Nanobody design against bacterial exodeoxyribonuclease III

Target, exodeoxyribonuclease III: MRIITLNFNGIRSAYNKGFLKWFGKQDADILCVQELKAQLPDMTPDMLSPHGYHGYFHYAEKKGYSGVGIYSKAKPDKVIVGLGIPEFDAEGRYIEAQFGNLSVVSLYLPSGSSGEERQAVKFKFLDAFMQHMQQLFNSGRDIIVCGDWNIAHTEKDLKNWKGNRKNSGFLPEERAWLTQLFNEVGFVDVFRKLHPELEAYTWWSNRGQAWAKDVGWRLDYHAVTPGMAEKAISTGIYKEQRFSDHAPFMVDYAD

Starting nanobody, numbered sequentially along the chain: EVQLVESGGGVVQPGGSLRLSCAASGFTISSYFSYWYRQAAGIERELIASISSGGITYYVKSVKGRFTISRDNSENTMYLQMNSLRAEDTGLYYCATLVYEYAYGSAHFHWGQGTLVTVSS

Modelled complex:
Amino acid sequence: MRIITLNFNGIRSAYNKGFLKWFGKQDADILCVQELKAQLPDMTPDMLSPHGYHGYFHYAEKKGYSGVGIYSKAKPDKVIVGLGIPEFDAEGRYIEAQFGNLSVVSLYLPSGSSGEERQAVKFKFLDAFMQHMQQLFNSGRDIIVCGDWNIAHTEKDLKNWKGNRKNSGFLPEERAWLTQLFNEVGFVDVFRKLHPELEAYTWWSNRGQAWAKDVGWRLDYHAVTPGMAEKAISTGIYKEQRFSDHAPFMVDYAD
Amino acid sequence: EVQLVESGGGVVQPGGSLRLSCAASGFTISSYFSYWYRQAAGIERELIASISSGGITYYVKSVKGRFTISRDNSENTMYLQMNSLRAEDTGLYYCATLVYEYAYGSAHFHWGQGTLVTVSS
Repeated sequence: MRIITLNFNGIRSAYNKGFLKWFGKQDADILCVQELKAQLPDMTPDMLSPHGYHGYFHYAEKKGYSGVGIYSKAKPDKVIVGLGIPEFDAEGRYIEAQFGNLSVVSLYLPSGSSGEERQAVKFKFLDAFMQHMQQLFNSGRDIIVCGDWNIAHTEKDLKNWKGNRKNSGFLPEERAWLTQLFNEVGFVDVFRKLHPELEAYTWWSNRGQAWAKDVGWRLDYHAVTPGMAEKAISTGIYKEQRFSDHAPFMVDYAD
Repeated sequence: EVQLVESGGGVVQPGGSLRLSCAASGFTISSYFSYWYRQAAGIERELIASISSGGITYYVKSVKGRFTISRDNSENTMYLQMNSLRAEDTGLYYCATLVYEYAYGSAHFHWGQGTLVTVSS
């Protein structure tokens, strides 16, 4: 079973950059997407059902902003749109699709990089989201939460960690939140489990020569229950063609 | 017709308990998010708790540990168990459900009429 996560940085932009053709060759079972920057009237038939996949979306109320989606070959038994917290759900940041005992989530965690007010929103989201994640873990379901977490967990997860110690995405409090998720709640960072020492990234700033110099951040994760982590065979970060300032992150799970 | 009817409000002493009910008709309550809000006099409604169609709950900090949201699917009813009540819990309590319409990519709240809770000595 192949599951891909990609922050589109705009679905229309990603499609103009050739995403649809590439996706058709991946033979993925599920694609989780973030940052649609679109609402239903903006979506073409190929955006709603690429290559005949079932598509499910959580749009933001604000036009051209945020939004998440899940594409799947199989029809889910249930789709849950949002967290049940209207102030966060207005931004279209969470969608869950259920397939038997498996839950797959597309997550777009708020960015705090635009200023202190948005960083405060990010901390409020993190607090509420921990309550949600604890209950998901305790449900007894197999869980895969993939998406853009907007946090680099450790020094291995961004190139310029010294310069970013005080910046959103690498704050001690944000890193501690992920450590709690992994060490206390019990979700597994699949990439880091399979690659304990590898320094690799999923996002590069458009500023300077970040892409050319590989000055990136690992912001896109599969956080999974232990049973799913034991089935993880391989990962991939696709860097040969750019659809977004994020790269597609793929995990293959044993059947 | 979608309808939500709250009941179980009343007068209670500080430290007491109440159980609110929200009976749903015209739809299946467990298929959607369900919410409890409260409104003190002169203030906008505030979220208290929610429950997802998958059974995941959320509580605001002021009520977490004292209040419990639940559903009985066979009765098509949602509940709010309120324990260790305080004077600041006084207000009009509303249940709500959020109906997401995929055809329009939009969500609409449906509200009950409210049930009054008064916490006084």

The structures and binding changes described here are computational predictions, not experimental observations.

1. Binder Tyr35→Arg, in CDR1, sharply decreases predicted affinity relative to the starting design, which is the first baseline. The tyrosine rests against Gly84 and Pro86 in a target loop, whereas the arginine variant has no reliable docked position. A flexible, charged side chain is probably a poor substitute for a flat ring over glycine backbone and proline.

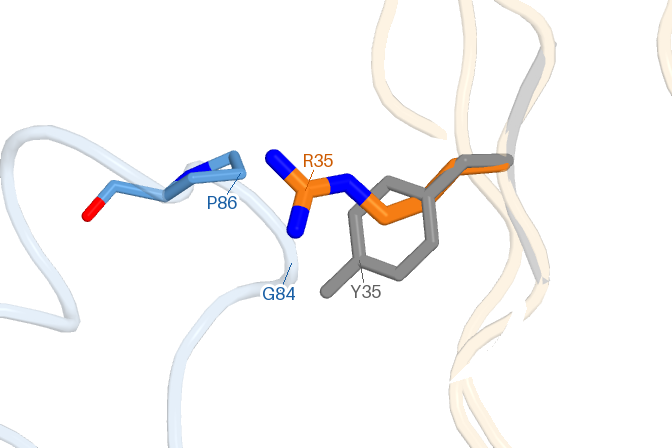
Tyr35→Arg overlaid on the baseline pose near target Gly84 and Pro86, with the old side chain gray, the new one orange and target residues blue. Throughout, dashed lines are the polar contacts of just the one model drawn; the text goes by what most predictions agree on, which may be fewer bonds.

2. With binder Tyr35→Phe, computed binding goes down steeply. The ring that meets target Gly84 and Pro86 is retained, yet the complex can no longer be placed with confidence. This points to a role for the hydroxyl, although the baseline shows no hydrogen bond from it to the target that would explain the loss.

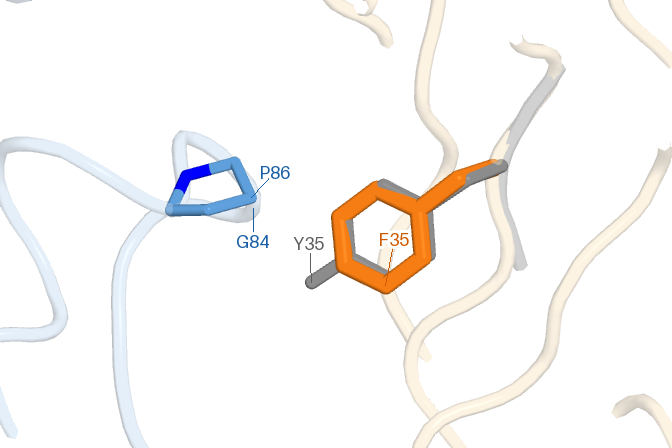
Tyr35→Phe overlaid on the baseline pose, with target Gly84 and Pro86.

3. Ser50→His, in the binder's CDR2, is predicted to destabilize the complex severely. The serine lies against target Gly84 and hydrogen-bonds to its backbone, while histidine leaves the binding mode uncertain. Such a close approach to the main chain likely offers too little room for a ring.

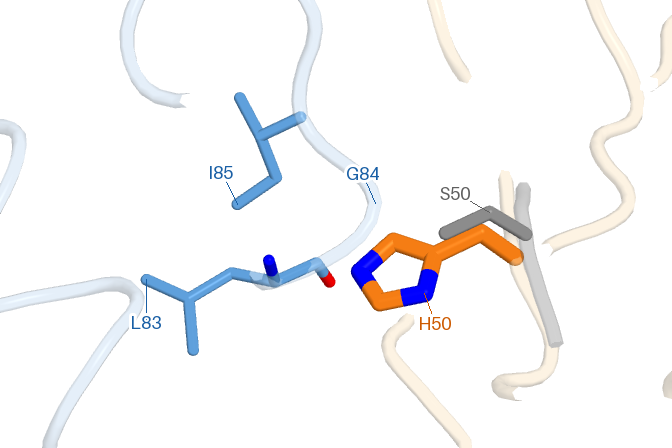
Ser50→His beside target Leu83, Gly84 and Ile85.

4. Binder Tyr58→Lys, also in CDR2, makes the modelled interface deteriorate greatly. Tyrosine spans target loop residue Ile85 and helix residues Ala128 and Gln131, but no dependable arrangement emerges with lysine. A narrow, charged chain presumably cannot cover both surfaces as the ring does.

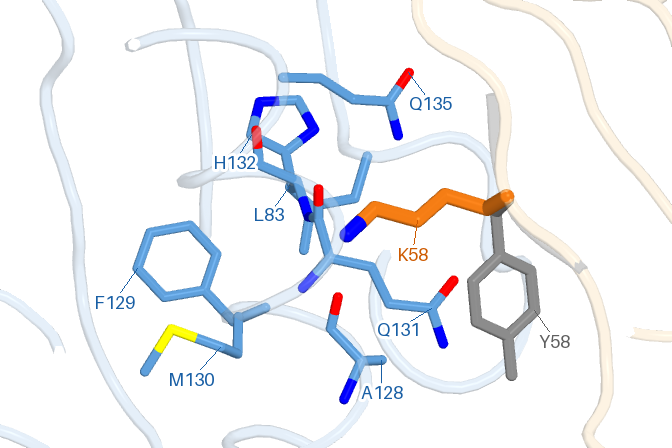
Tyr58→Lys overlaid on the baseline pose, with target residues including Leu83, Ala128, Gln131 and His132.

5. For binder Tyr35→His, predicted affinity decreases by a wide margin. The original packing on target Gly84 and Pro86 gives way to an uncertain placement. Histidine is flat but smaller and more polar than tyrosine, so flatness alone appears insufficient against this loop.

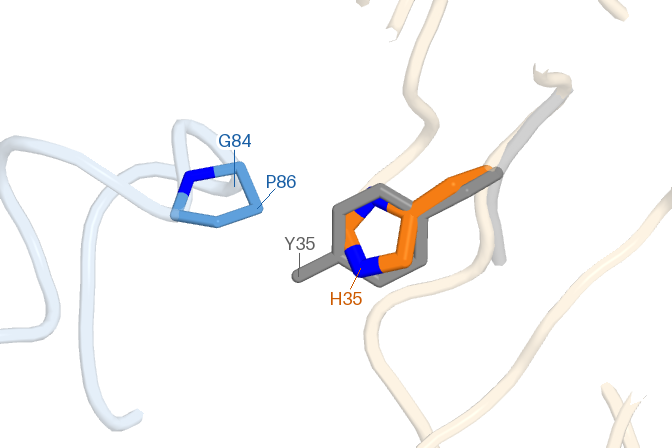
Tyr35→His overlaid on the baseline pose, with target Gly84 and Pro86.

6. The CDR2 replacement Ile56→His sends computed binding far down. Binder Ile56 nestles against His132, Gln135 and Leu136 on a target helix, and the histidine variant yields no trustworthy contacts to compare. That surface seems to suit a branched hydrocarbon better than a polar ring.

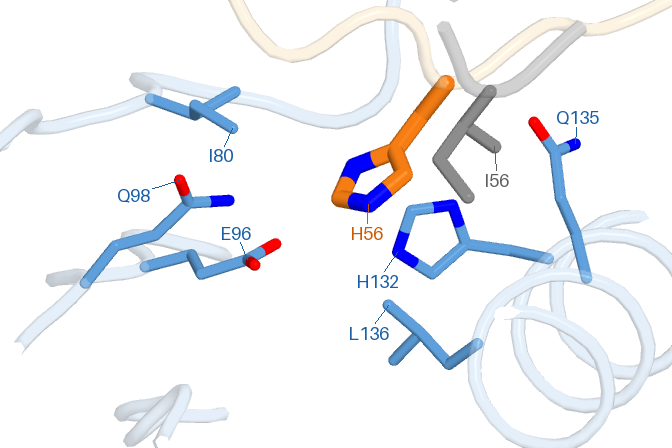
Ile56→His among target Ile80, Glu96, Gln98, His132, Gln135 and Leu136.

7. Binder Tyr35→Ser is predicted to destabilize the complex heavily. Serine keeps a hydroxyl but probably cannot reach target Gly84 and Pro86 as tyrosine does, and the docking becomes unreliable. Together with the phenylalanine result, this suggests that neither ring nor hydroxyl suffices alone.

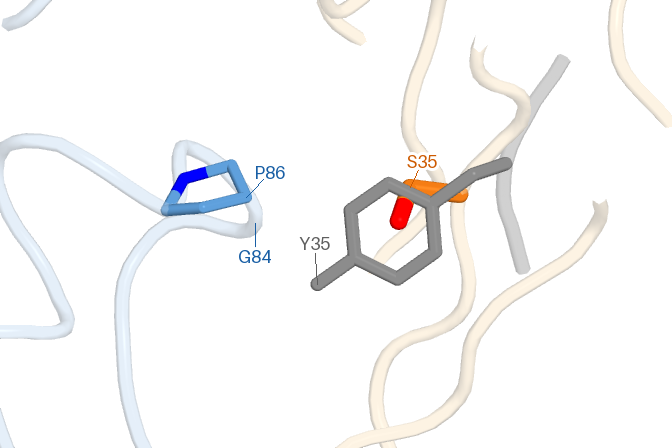
Tyr35→Ser with target Gly84 and Pro86.

8. With binder Tyr58→Trp, the modelled interface deteriorates drastically. Tryptophan offers ample aromatic surface for target Ile85, Ala128 and Gln131, the tyrosine's partners, but no convincing complex results. Its double ring may be too large or awkwardly shaped for the space between loop and helix.

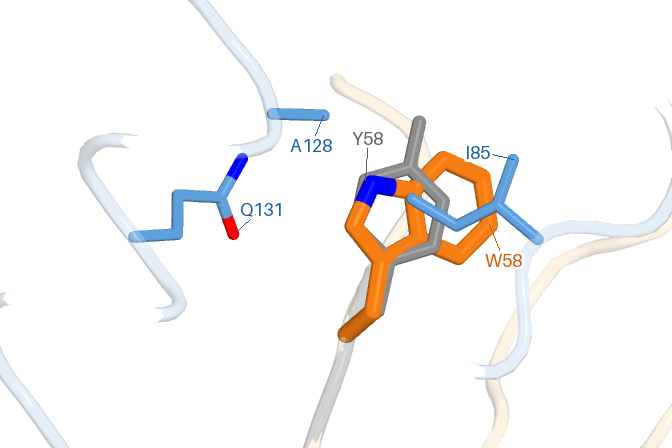
Tyr58→Trp with target Ile85, Ala128 and Gln131.

9. Binder Tyr58→Arg brings a large decrease in predicted affinity. Tyrosine's fit against target Ile85, Ala128 and Gln131 has no reliable counterpart in this variant. As with lysine, a charge may be unwelcome beside the nonpolar isoleucine and alanine, though the tryptophan result suggests that shape matters too.

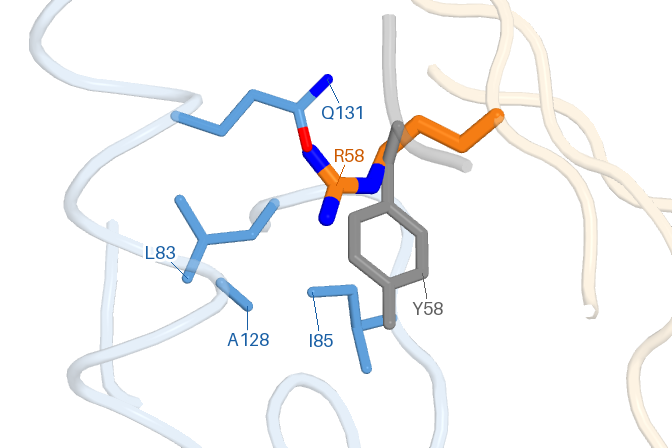
Tyr58→Arg with target Leu83, Ile85, Ala128 and Gln131.

10. After Gly54→Leu in the binder's CDR2, computed binding goes down sharply. Glycine only grazes target strand residues Lys78 and Ile80, whereas leucine presses against Ile80 and Gln98. Nearby, binder Ser53 trades its backbone hydrogen bond to target Lys78 for one through its side chain, and binder Phe33 loses its packing against target Val81. The added bulk may shift CDR2 at a cost that outweighs the new contact.

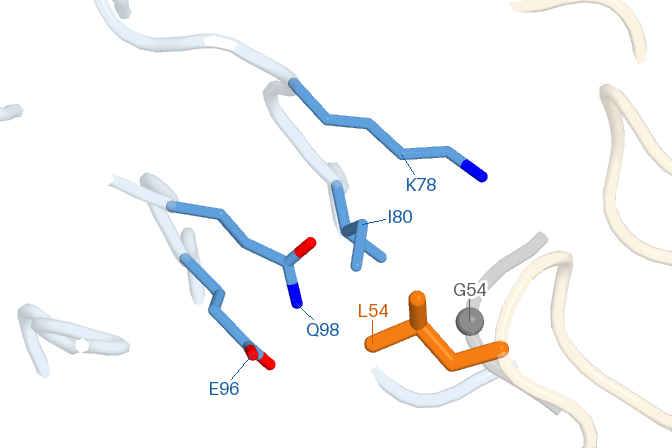
Gly54→Leu with target Lys78, Ile80, Glu96 and Gln98.

11. Binder Ser50→Tyr causes a severe deterioration of the modelled interface. Serine hydrogen-bonds to the backbone of target Gly84, but with tyrosine the nanobody's position is unresolved. The new hydroxyl sits much farther out, and, as with histidine, the ring probably crowds the target loop.

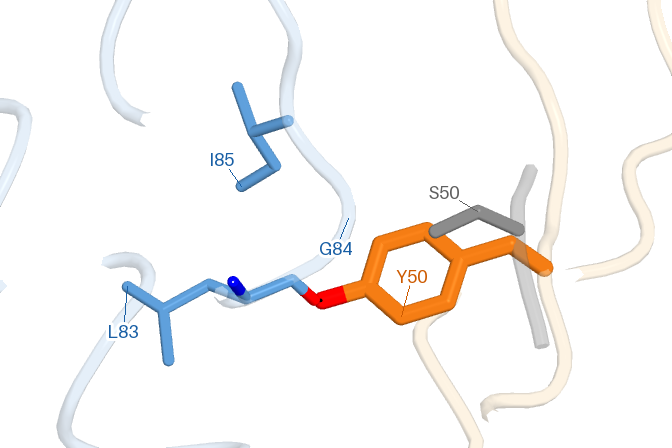
Ser50→Tyr beside target Leu83, Gly84 and Ile85.

12. With binder Ile56→Asn, predicted affinity decreases greatly. No credible pose replaces the one in which isoleucine meets target His132, Gln135 and Leu136. Asparagine is similar in size, so the loss of nonpolar surface is a likelier cause than crowding.

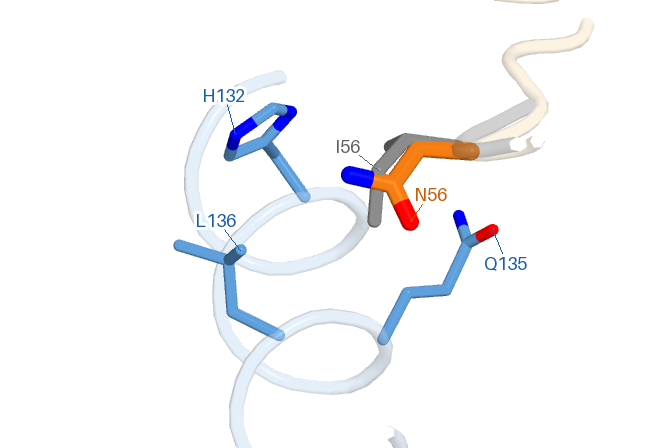
Ile56→Asn overlaid on the baseline pose, with target His132, Gln135 and Leu136.

13. Binder Ile56→Ser takes computed binding far below the baseline. Serine lacks most of the hydrocarbon that lies against target His132, Gln135 and Leu136, and its own contacts cannot be assigned reliably. A small polar residue plausibly leaves this helix face uncovered.

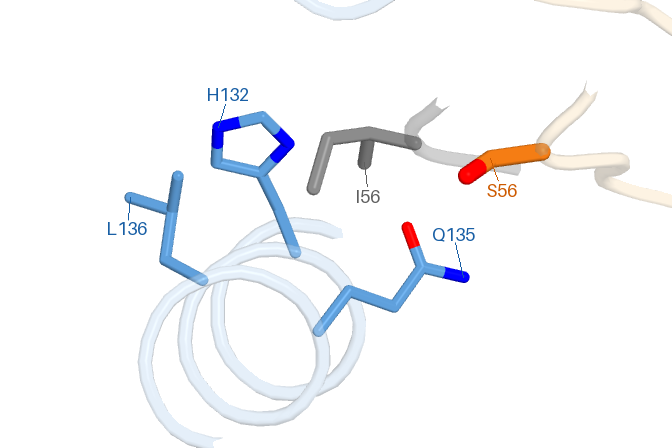
Ile56→Ser with target His132, Gln135 and Leu136.

14. The binder replacement Ile56→Lys is predicted to destabilize the complex strongly. Lysine has a hydrocarbon stretch that might stand in for isoleucine on target His132, Gln135 and Leu136, yet the binding geometry becomes doubtful. Taken with histidine, asparagine and serine, it implies a preference for a compact, nonpolar side chain.

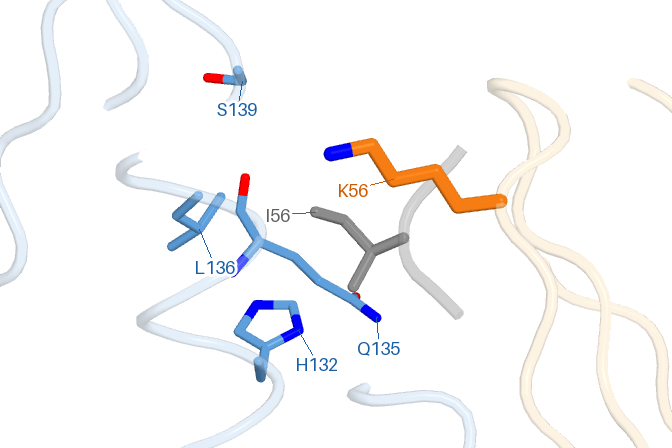
Ile56→Lys with target His132, Gln135, Leu136 and Ser139.

15. With binder Gly54→Ser, the modelled interface improves, and this variant becomes the baseline. Like glycine, serine only brushes target Lys78 and Ile80, now with a light touch on Gln98 as well. In CDR3, binder Tyr102 gains a hydrogen bond to the backbone of target Val79. Binder Phe33 loses its packing on target Val81, as it does with leucine at position 54, so that loss cannot by itself explain either outcome. Serine may act indirectly, restraining CDR2 while remaining small enough to preserve the backbone hydrogen bond from binder Ser53 to target Lys78.

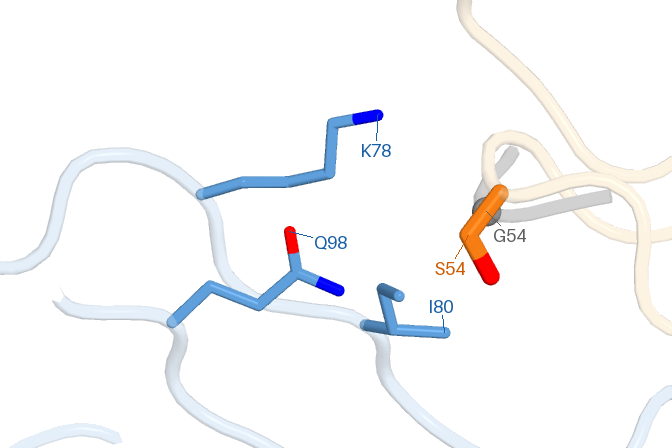
Gly54→Ser with target Lys78, Ile80 and Gln98.

16. Binder Tyr58→Phe, made on the Ser54 baseline, decreases predicted affinity steeply. A ring remains available for target Ile85, Ala128 and Gln131, but the complex is no longer modelled with confidence. The hydroxyl therefore seems important, for a reason the contacts do not reveal, and tyrosine stays.

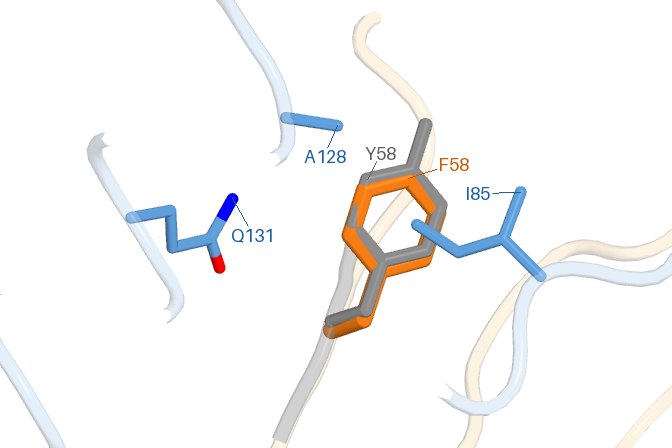
Tyr58→Phe with target Ile85, Ala128 and Gln131.

17. With Phe109→Glu in the binder's CDR3, computed binding goes up from the Ser54 baseline, and the replacement is kept. Phenylalanine only skims target Pro86, and glutamate has no consistent partner on the target. The contacts do not explain the gain, though a charged residue may suit a position at the interface's edge better than an underused hydrophobic ring.

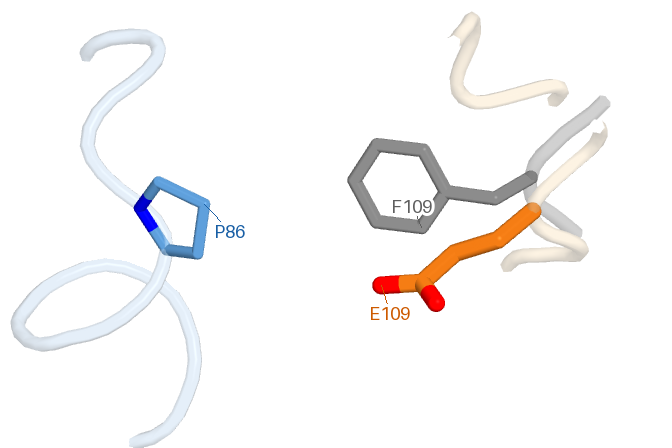
Phe109→Glu with target Pro86.

The best design overall carries Gly54→Ser and Phe109→Glu, with a confidently modelled interface and a large increase in predicted affinity over the start.

Final nanobody: EVQLVESGGGVVQPGGSLRLSCAASGFTISSYFSYWYRQAAGIERELIASISSSGITYYVKSVKGRFTISRDNSENTMYLQMNSLRAEDTGLYYCATLVYEYAYGSAHEHWGQGTLVTVSS

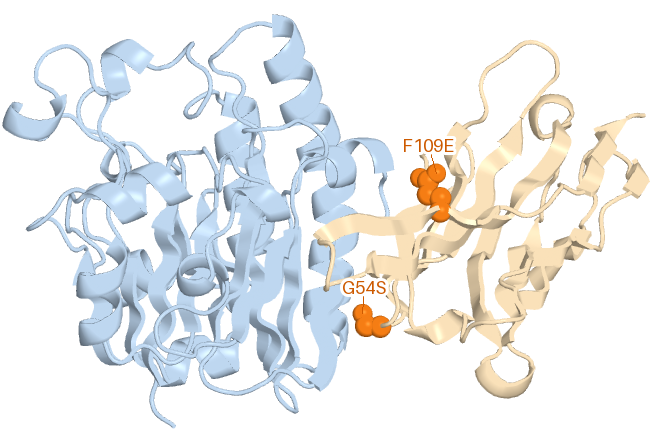
The whole final complex, with the target pale blue, the binder pale orange and the changed side chains, Ser54 and Glu109, as orange spheres.

The predictions favor a binder that covers the target loop from Gly82 to Pro86 together with the neighboring strand and helix. Against the loop, they favor tyrosine at binder position 35 and a small hydrogen-bonding serine at 50. Against the helix, they favor a compact, nonpolar isoleucine at 56 and a tyrosine at 58 that also reaches target Ile85.

Other binder residues share the final interface, although their preferences are untested. Phe33 covers target Ile80 and Gly82 through Gly84, while Tyr100 and Tyr102 lie against target Val81 and hydrogen-bond to the backbones of target Phe57 and Val79, respectively. Binder Ser53 hydrogen-bonds to target Lys78, and binder Thr57 to target Gln135. Target Gln131 meets binder Lys64 and hydrogen-bonds to the backbone of binder Tyr59.

The predicted gains come at the margins, from a small polar serine at binder position 54 and a glutamate at 109. The predictions argue against bulk at 50 or 54, polar or charged residues at 56, and replacing Tyr35 or Tyr58, even with a residue as similar as phenylalanine.